The target is a cupin domain-containing protein from Microbacterium. Its binding site is a largely hydrophobic face of beta strands, bordered by loops and a short helix. The binder is a helical miniprotein of 72 residues.

Target sequence: MSSVDARSGEELVHRVLAGRERAALVDSPACFVGIKAFAPGEVFENHLHEHYDEFLAVLTGEVVVWQGRASRTALAAGTSILCPRGAHHRVSNERDEPASVLYVKTPYVADDTQWVEWTPEADR

Starting binder: MTEEEKKELRKRLIKAAEESKKELEEIKKEGKKELAAIIQALLRALKFAIEQGQLEAAETLQETINEYIKSR

Modelled complex:
Amino acid sequence: MSSVDARSGEELVHRVLAGRERAALVDSPACFVGIKAFAPGEVFENHLHEHYDEFLAVLTGEVVVWQGRASRTALAAGTSILCPRGAHHRVSNERDEPASVLYVKTPYVADDTQWVEWTPEADR
Amino acid sequence: MTEEEKKELRKRLIKAAEESKKELEEIKKEGKKELAAIIQALLRALKFAIEQGQLEAAETLQETINEYIKSR
């Protein structure tokens, strides 16, 4: 039995990750839920998912999400965004502090990441 | 699963989600920001799953939400 006190809610993301870059909370054919840490300056390069939608929710810190080539959204902790299947998106931590993001893939299909070469600099 | 069974399941999921939203508001008042953020994210994903008719995903998300609410 895991001992969880009132203060563990304030450090929950740290405990779930336990020093890893990623942790899976749910892994099922119906959906996948995970948490990913984003180091300062880290970029998850532009990509899309053909068969599932992906919700991104910032748990701590802040990330920037580009959807397509023109939409830039800065997501603070406690906010979220839907990344629909078939549309590419790019996630970056532009701050010098770490961030963490909860992601939900529905319905889940493994190995459904298609890299799409693009950066914001390419359109400047 | 029959269409009537799907309708009943959808109704139960919507009701459970509304109850979880009430718990979320109490958790926010307790100052548990990270727990609240996880539950809120899962609830938004759950709402989307219900709207898309992905009832197995919605059930799984609700079960996960219940575990986090219980663990506070």

The binder's second helix lies across target Phe55, Leu59, Leu102 and Val104, while its third meets target Leu25, Val26 and Cys31. Every structure and binding outcome here is computed, not measured. Each design is made from, and compared with, the best one so far, called the reference. Substitutions are always in the binder.

## Design 1

What follows from changing Arg44 to Gln in the second helix?

Prediction: This is a better predicted binder, and it becomes the reference. Like arginine, glutamine rests against target Phe55 and hydrogen bonds to Ser80, but it adds a hydrogen bond to the backbone of target Gly78. A shorter, uncharged side chain may suit this edge of the site.

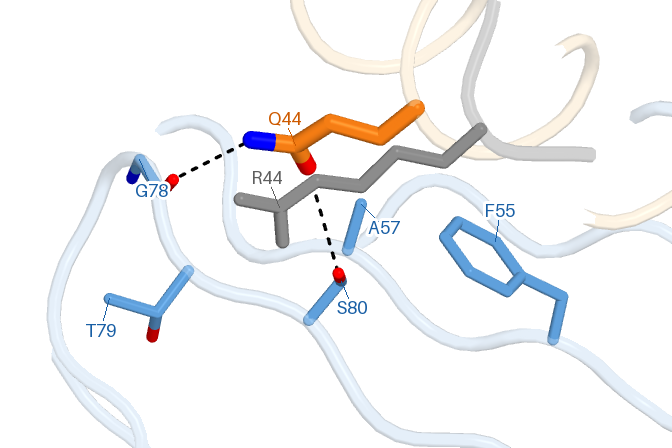
Arg44 to Gln beside target Phe55, Gly78 and Ser80, with the old side chain gray, the new one orange and target residues blue. Throughout, dashed lines are the polar contacts of just the one model drawn; some don't hold up in repeat predictions, and the text doesn't count them.

## Design 2

How does the binder fare with Leu42 to Phe, Gln44 to Asn and Ala49 to Leu, all in the second helix?

Prediction: It is predicted to bind more tightly, and all three substitutions pass into the new reference. Leu42 touched target Leu102, whereas Phe42 spans Leu25, Leu59 and Leu102. Asn44 keeps both hydrogen bonds, and Leu49 reaches target Val104 where alanine had no lasting contact. Fuller hydrophobic coverage probably helps, but the pose also shifts, and no single substitution can be credited.

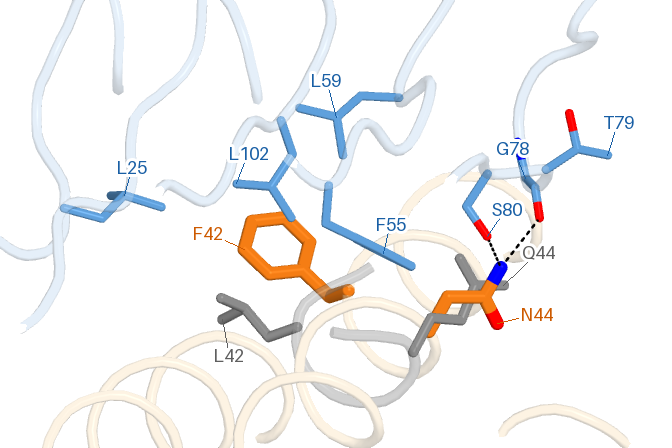
Gln44 to Asn and Leu42 to Phe, with target Leu25, Phe55, Leu59, Gly78, Ser80 and Leu102.

## Design 3

What happens with Ala41 to Glu, Leu49 to Phe and Arg72 to Leu?

Prediction: Predicted binding is greatly reduced, and no reliable complex emerges. Ala41 sat against target Ala57 and Leu59, a nonpolar spot likely to resist a buried charge. Phe49 might also crowd target Val104. Arg72, at the binder's tail, made hardly any contact to lose.

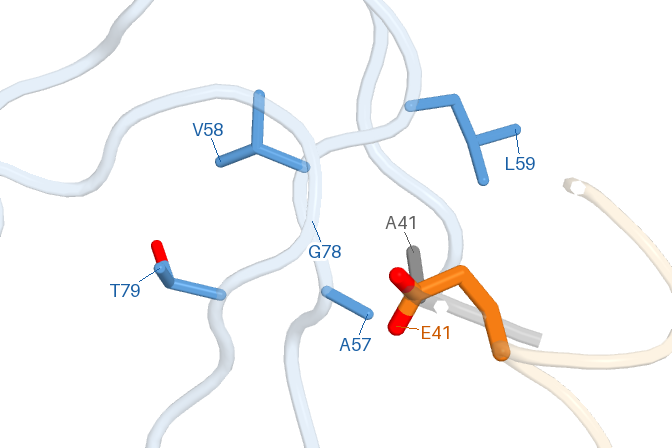
Ala41 to Glu near target Ala57, Leu59 and Gly78.

## Design 4

What is the effect of Leu35 to Asp, Phe42 to Tyr and Thr60 to Pro?

Prediction: The design scores about level with the reference, which stays. Asp35 hydrogen bonds to the backbone of target Gly9, which leucine only grazed. Tyr42 keeps target Leu59 and Leu102 but loses Leu25. Proline often strains a helix, yet Pro60 meets target Val26 as threonine did. Small gains and losses may cancel.

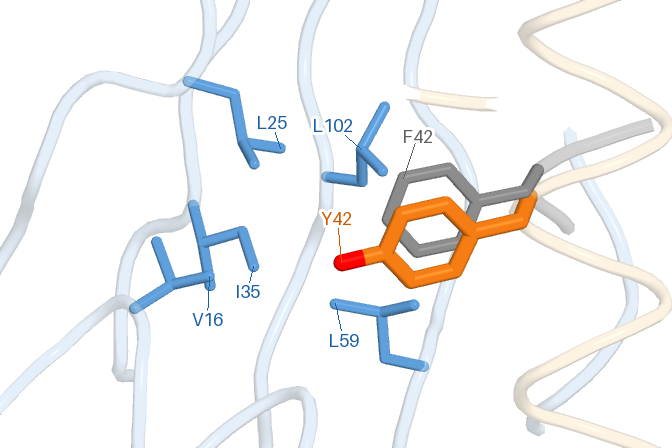
Phe42 to Tyr among target Leu25, Leu59 and Leu102.

## Design 5

How does Gln54 to Val, in the loop between the second and third helices, affect the binder?

Prediction: Predicted binding is essentially unchanged, so the reference stands. Glutamine hydrogen bonded to target Thr106 and the backbone of Ala30, while valine keeps only the contact with target Cys31. Those bonds seem to add little, perhaps because water can replace them.

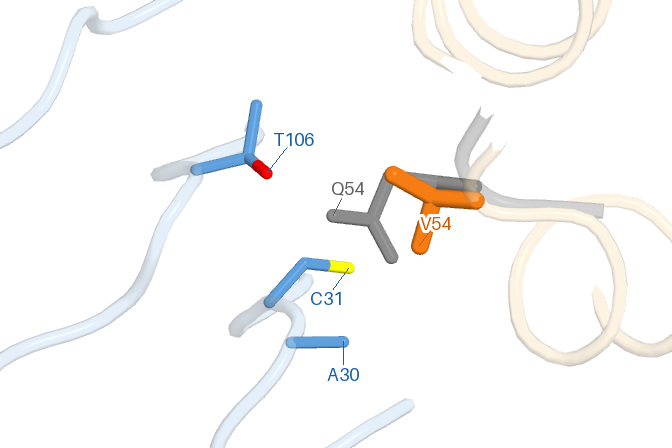
Gln54 to Val beside target Ala30, Cys31 and Thr106.

## Design 6

What comes of combining Asn44 to Val, Leu49 to Ala and Thr60 to Ser?

Prediction: This is a much poorer predicted binder, with no dependable placement on the target. Valine cannot make the side-chain hydrogen bonds of Asn44, and its branched shape is less suited to a helix. The other substitutions trim side chains that touched target Val104 and Val26. Any or all could contribute.

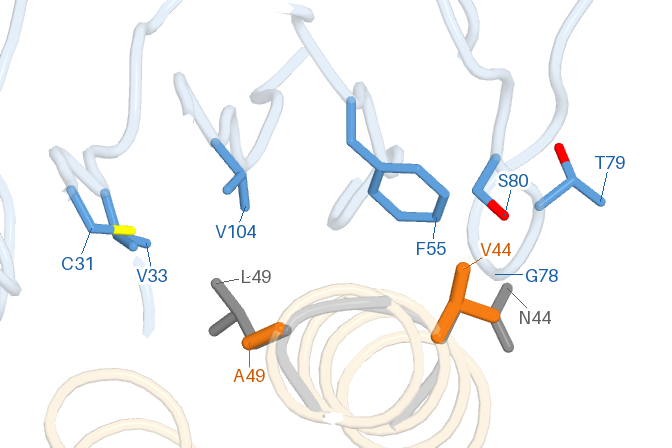
Asn44 to Val and Leu49 to Ala, overlaid on the reference pose, with target Phe55, Gly78, Ser80 and Val104.

## Design 7

Where do Lys32 to Val, Ala41 to Trp and Leu49 to Ile leave the binder?

Prediction: It is expected to be a weaker binder. The pose is different, with Trp41 against target Leu12, Val13, Ile35, Leu59 and Leu102, and no longer on target Ala57. The large ring may not fit where alanine sat. Position 49 still meets target Val104, and position 32 has no lasting contact either way.

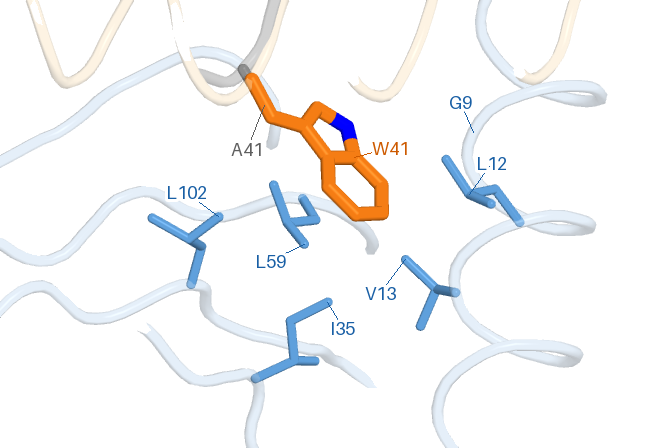
Ala41 to Trp, with the reference binder overlaid on the variant's pose, among target Leu12, Val13, Ile35, Leu59 and Leu102.

## Design 8

What results from Ala45 to Asp, Leu49 to Phe and Ala57 to Gln?

Prediction: The design scores far below the reference and yields no trustworthy pose. Ala45 lay on target Phe55, and binder Ala57 on target Val26 and Cys31, so larger polar groups may clash or lose their water there. Phe49 also appeared in Design 3 and is equally open to suspicion.

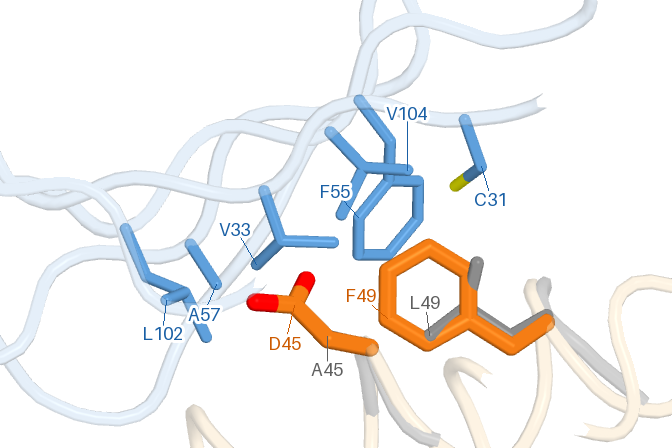
Ala45 to Asp and Leu49 to Phe, overlaid on the reference pose, with target Val33, Phe55, Leu102 and Val104.

## Design 9

How do Phe42 to Met, Phe48 to Leu and Tyr68 to Lys play out?

Prediction: The binder is predicted to bind much more weakly. Met42 only brushes target Leu25 and Leu102. Phe48 covered target Phe55, Leu82, Val104 and Thr106, but leucine retains just Phe55. Lys68 gives up target Leu12, and the pose shifts. Losing three aromatic rings together probably leaves too much hydrophobic surface uncovered.

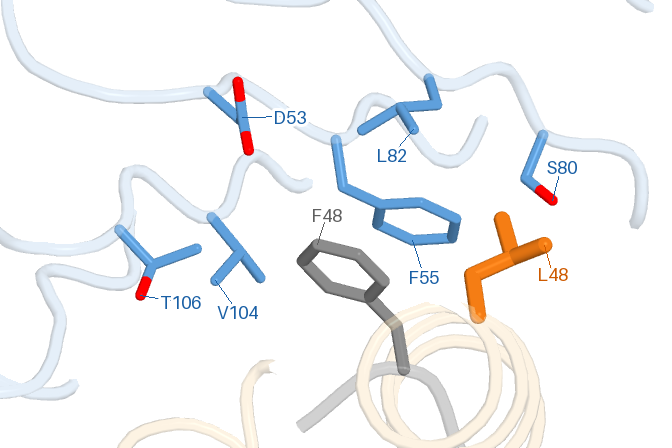
Phe48 to Leu near target Phe55, Leu82, Val104 and Thr106.

## Design 10

What does Glu34 to His, early in the second helix, do?

Prediction: Predicted binding is about the same, and the reference is kept. Glu34 touched the target in the starting design but has no persistent contact in the reference. Neither does histidine, so there appears to be little at stake.

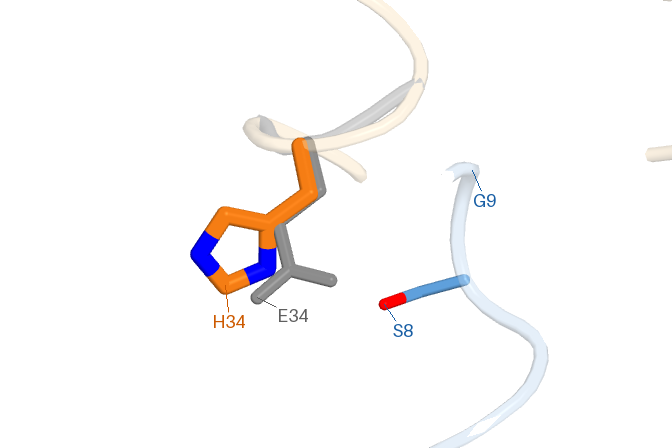
Glu34 to His, with target Ser8 and Gly9.

## Design 11

What is the outcome of Asn44 to Gln, Ala45 to Gly and Tyr68 to Leu?

Prediction: The design scores on a par with the reference and does not replace it. Gln44 preserves the hydrogen bonds to target Gly78 and Ser80, and Leu68 still meets target Leu12. Gly45 only skims target Phe55, but binder Leu49 gains target Val33, which may compensate.

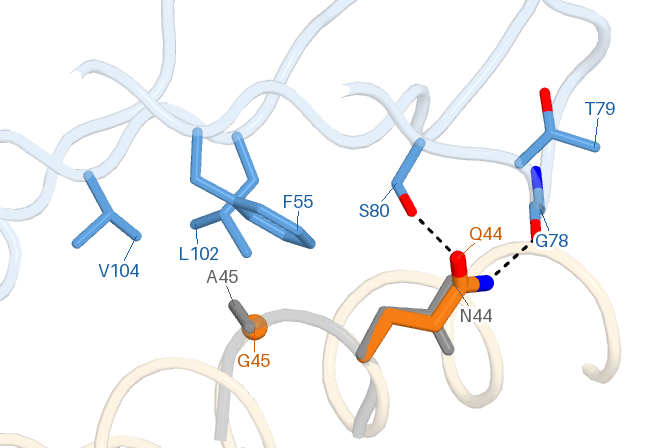
Asn44 to Gln and Ala45 to Gly, with target Phe55, Gly78, Ser80 and Leu102.

## Design 12

How does the binder respond to Ile38 to Leu, Asn44 to Gln and Leu49 to Ala?

Prediction: It is a poorer predicted binder. Ile38 touched target Gly9, Val13, Leu59 and Thr60, whereas leucine reaches only Leu12. Ala49 leaves target Val104, the pose shifts, and Gln44 lacks the bond to target Ser80. Since Design 11 accommodated Gln44, the lost packing at 38 and 49 is the likelier cause.

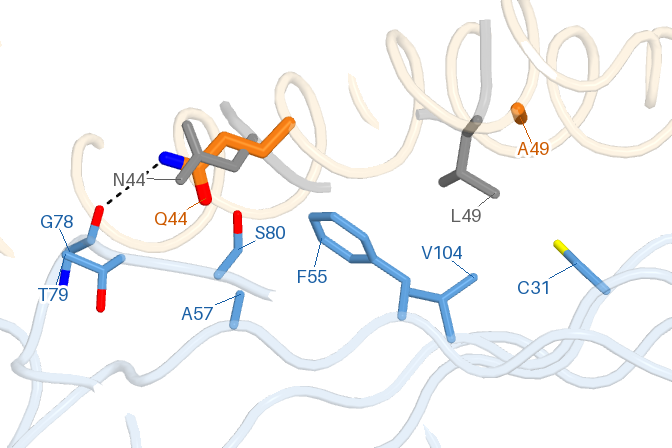
Asn44 to Gln and Leu49 to Ala, with target Phe55, Gly78, Ser80 and Val104.

## Design 13

What follows from Ala41 to Val alone?

Prediction: Predicted binding is reduced. Valine keeps target Ala57 and Leu59 and adds Gly78 and Leu102, but its neighbors pay. Binder Ile38 loses target Thr60, and binder Gln40 and Asn44 lose their contact and hydrogen bond, respectively, with target Gly78. Extra bulk probably props the helix away, consistent with the glutamate and tryptophan designs.

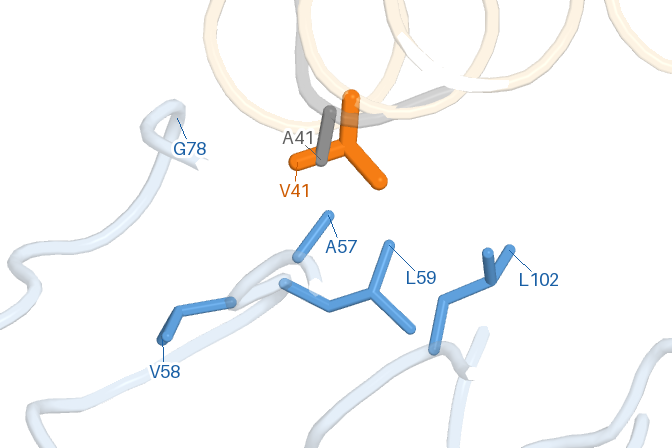
Ala41 to Val among target Ala57, Leu59, Gly78 and Leu102.

## Design 14

What happens with Ala37 to Ser, Asn44 to Leu and Ala57 to Val?

Prediction: Predicted binding holds roughly steady, leaving the reference in place. Ser37 still touches target Ala77, and Val57 still touches target Val26 and Cys31. Leu44 forfeits both hydrogen bonds but lies against target Phe55, Thr79 and Ser80, while binder Gln40 now bonds to the target's Gly78 backbone. Position 44 therefore need not be polar, at least in this combination.

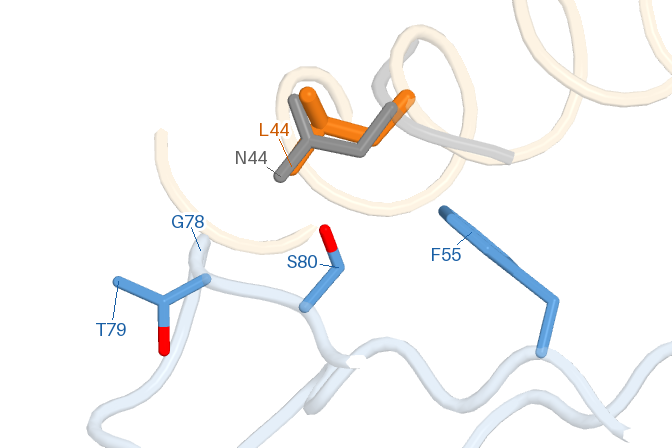
Asn44 to Leu beside target Phe55, Thr79 and Ser80.

## Design 15

What is the effect of Arg72 to Gln at the binder's tail?

Prediction: The design scores much the same as the reference and is not carried forward. A glancing contact with target Ala6 gives way to one with His14. The tail seems too peripheral for its charge to matter.

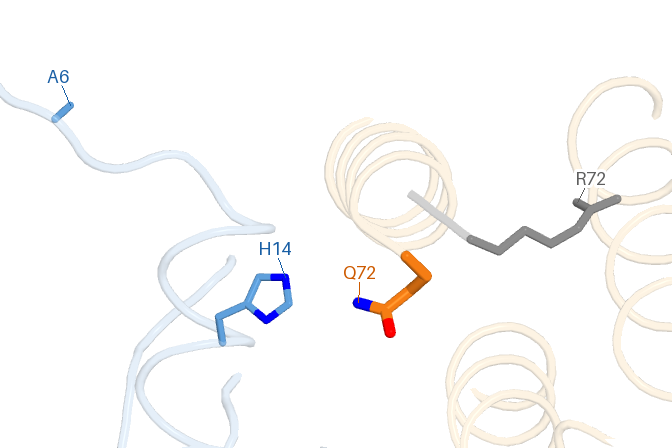
Arg72 to Gln, with target Ala6 and His14.

## Design 16

How does the charge reversal Glu34 to Lys fare?

Prediction: Predicted binding is little changed, and the reference remains. Lysine forms a salt bridge with target Glu10, where glutamate had no stable partner. Such pairs often yield little at a wet rim, because both charges are already well solvated.

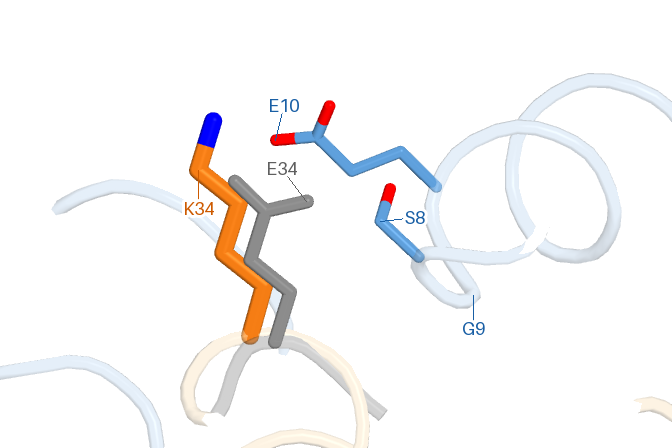
Glu34 to Lys near target Ser8, Gly9 and Glu10.

## What the target asks of a binder

The best design is Design 2, which carries Leu42 to Phe, Arg44 to Asn and Ala49 to Leu. It is a far better predicted binder than the start, with a confidently modelled interface.

Final binder: MTEEEKKELRKRLIKAAEESKKELEEIKKEGKKELAAIIQAFLNALKFLIEQGQLEAAETLQETINEYIKSR

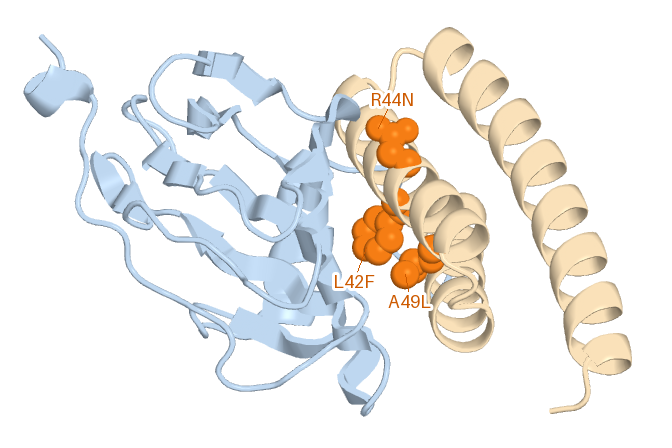
The final complex, with the target pale blue, the binder pale orange and side chains that differ from the start as orange spheres.

The predictions favor a second helix that sits close to the target's strands and covers them with hydrophobic side chains. They point to Ile38 against target Val13 and Leu59, an aromatic ring at 42 over Leu59 and Leu102, Phe48 over Phe55 and Leu82, and Leu49 on Val104, although these positions were changed only in combinations.

Between them, the predictions favor small residues: alanine at 41, where even valine hurts, and alanine or glycine at 45. Position 44 suits uncharged asparagine or glutamine beside target Gly78 and Ser80, and leucine can serve too. In the third helix, alanine or valine at 57 and tyrosine or leucine at 68 maintain nonpolar contacts. Binder positions 34, 54 and 72 tolerate the changes tried.

The modelled results argue against bulk at 41 and, less directly, against acidic residues at 41 or 45, alanine or phenylalanine at 49, and stripping out several aromatic rings at once.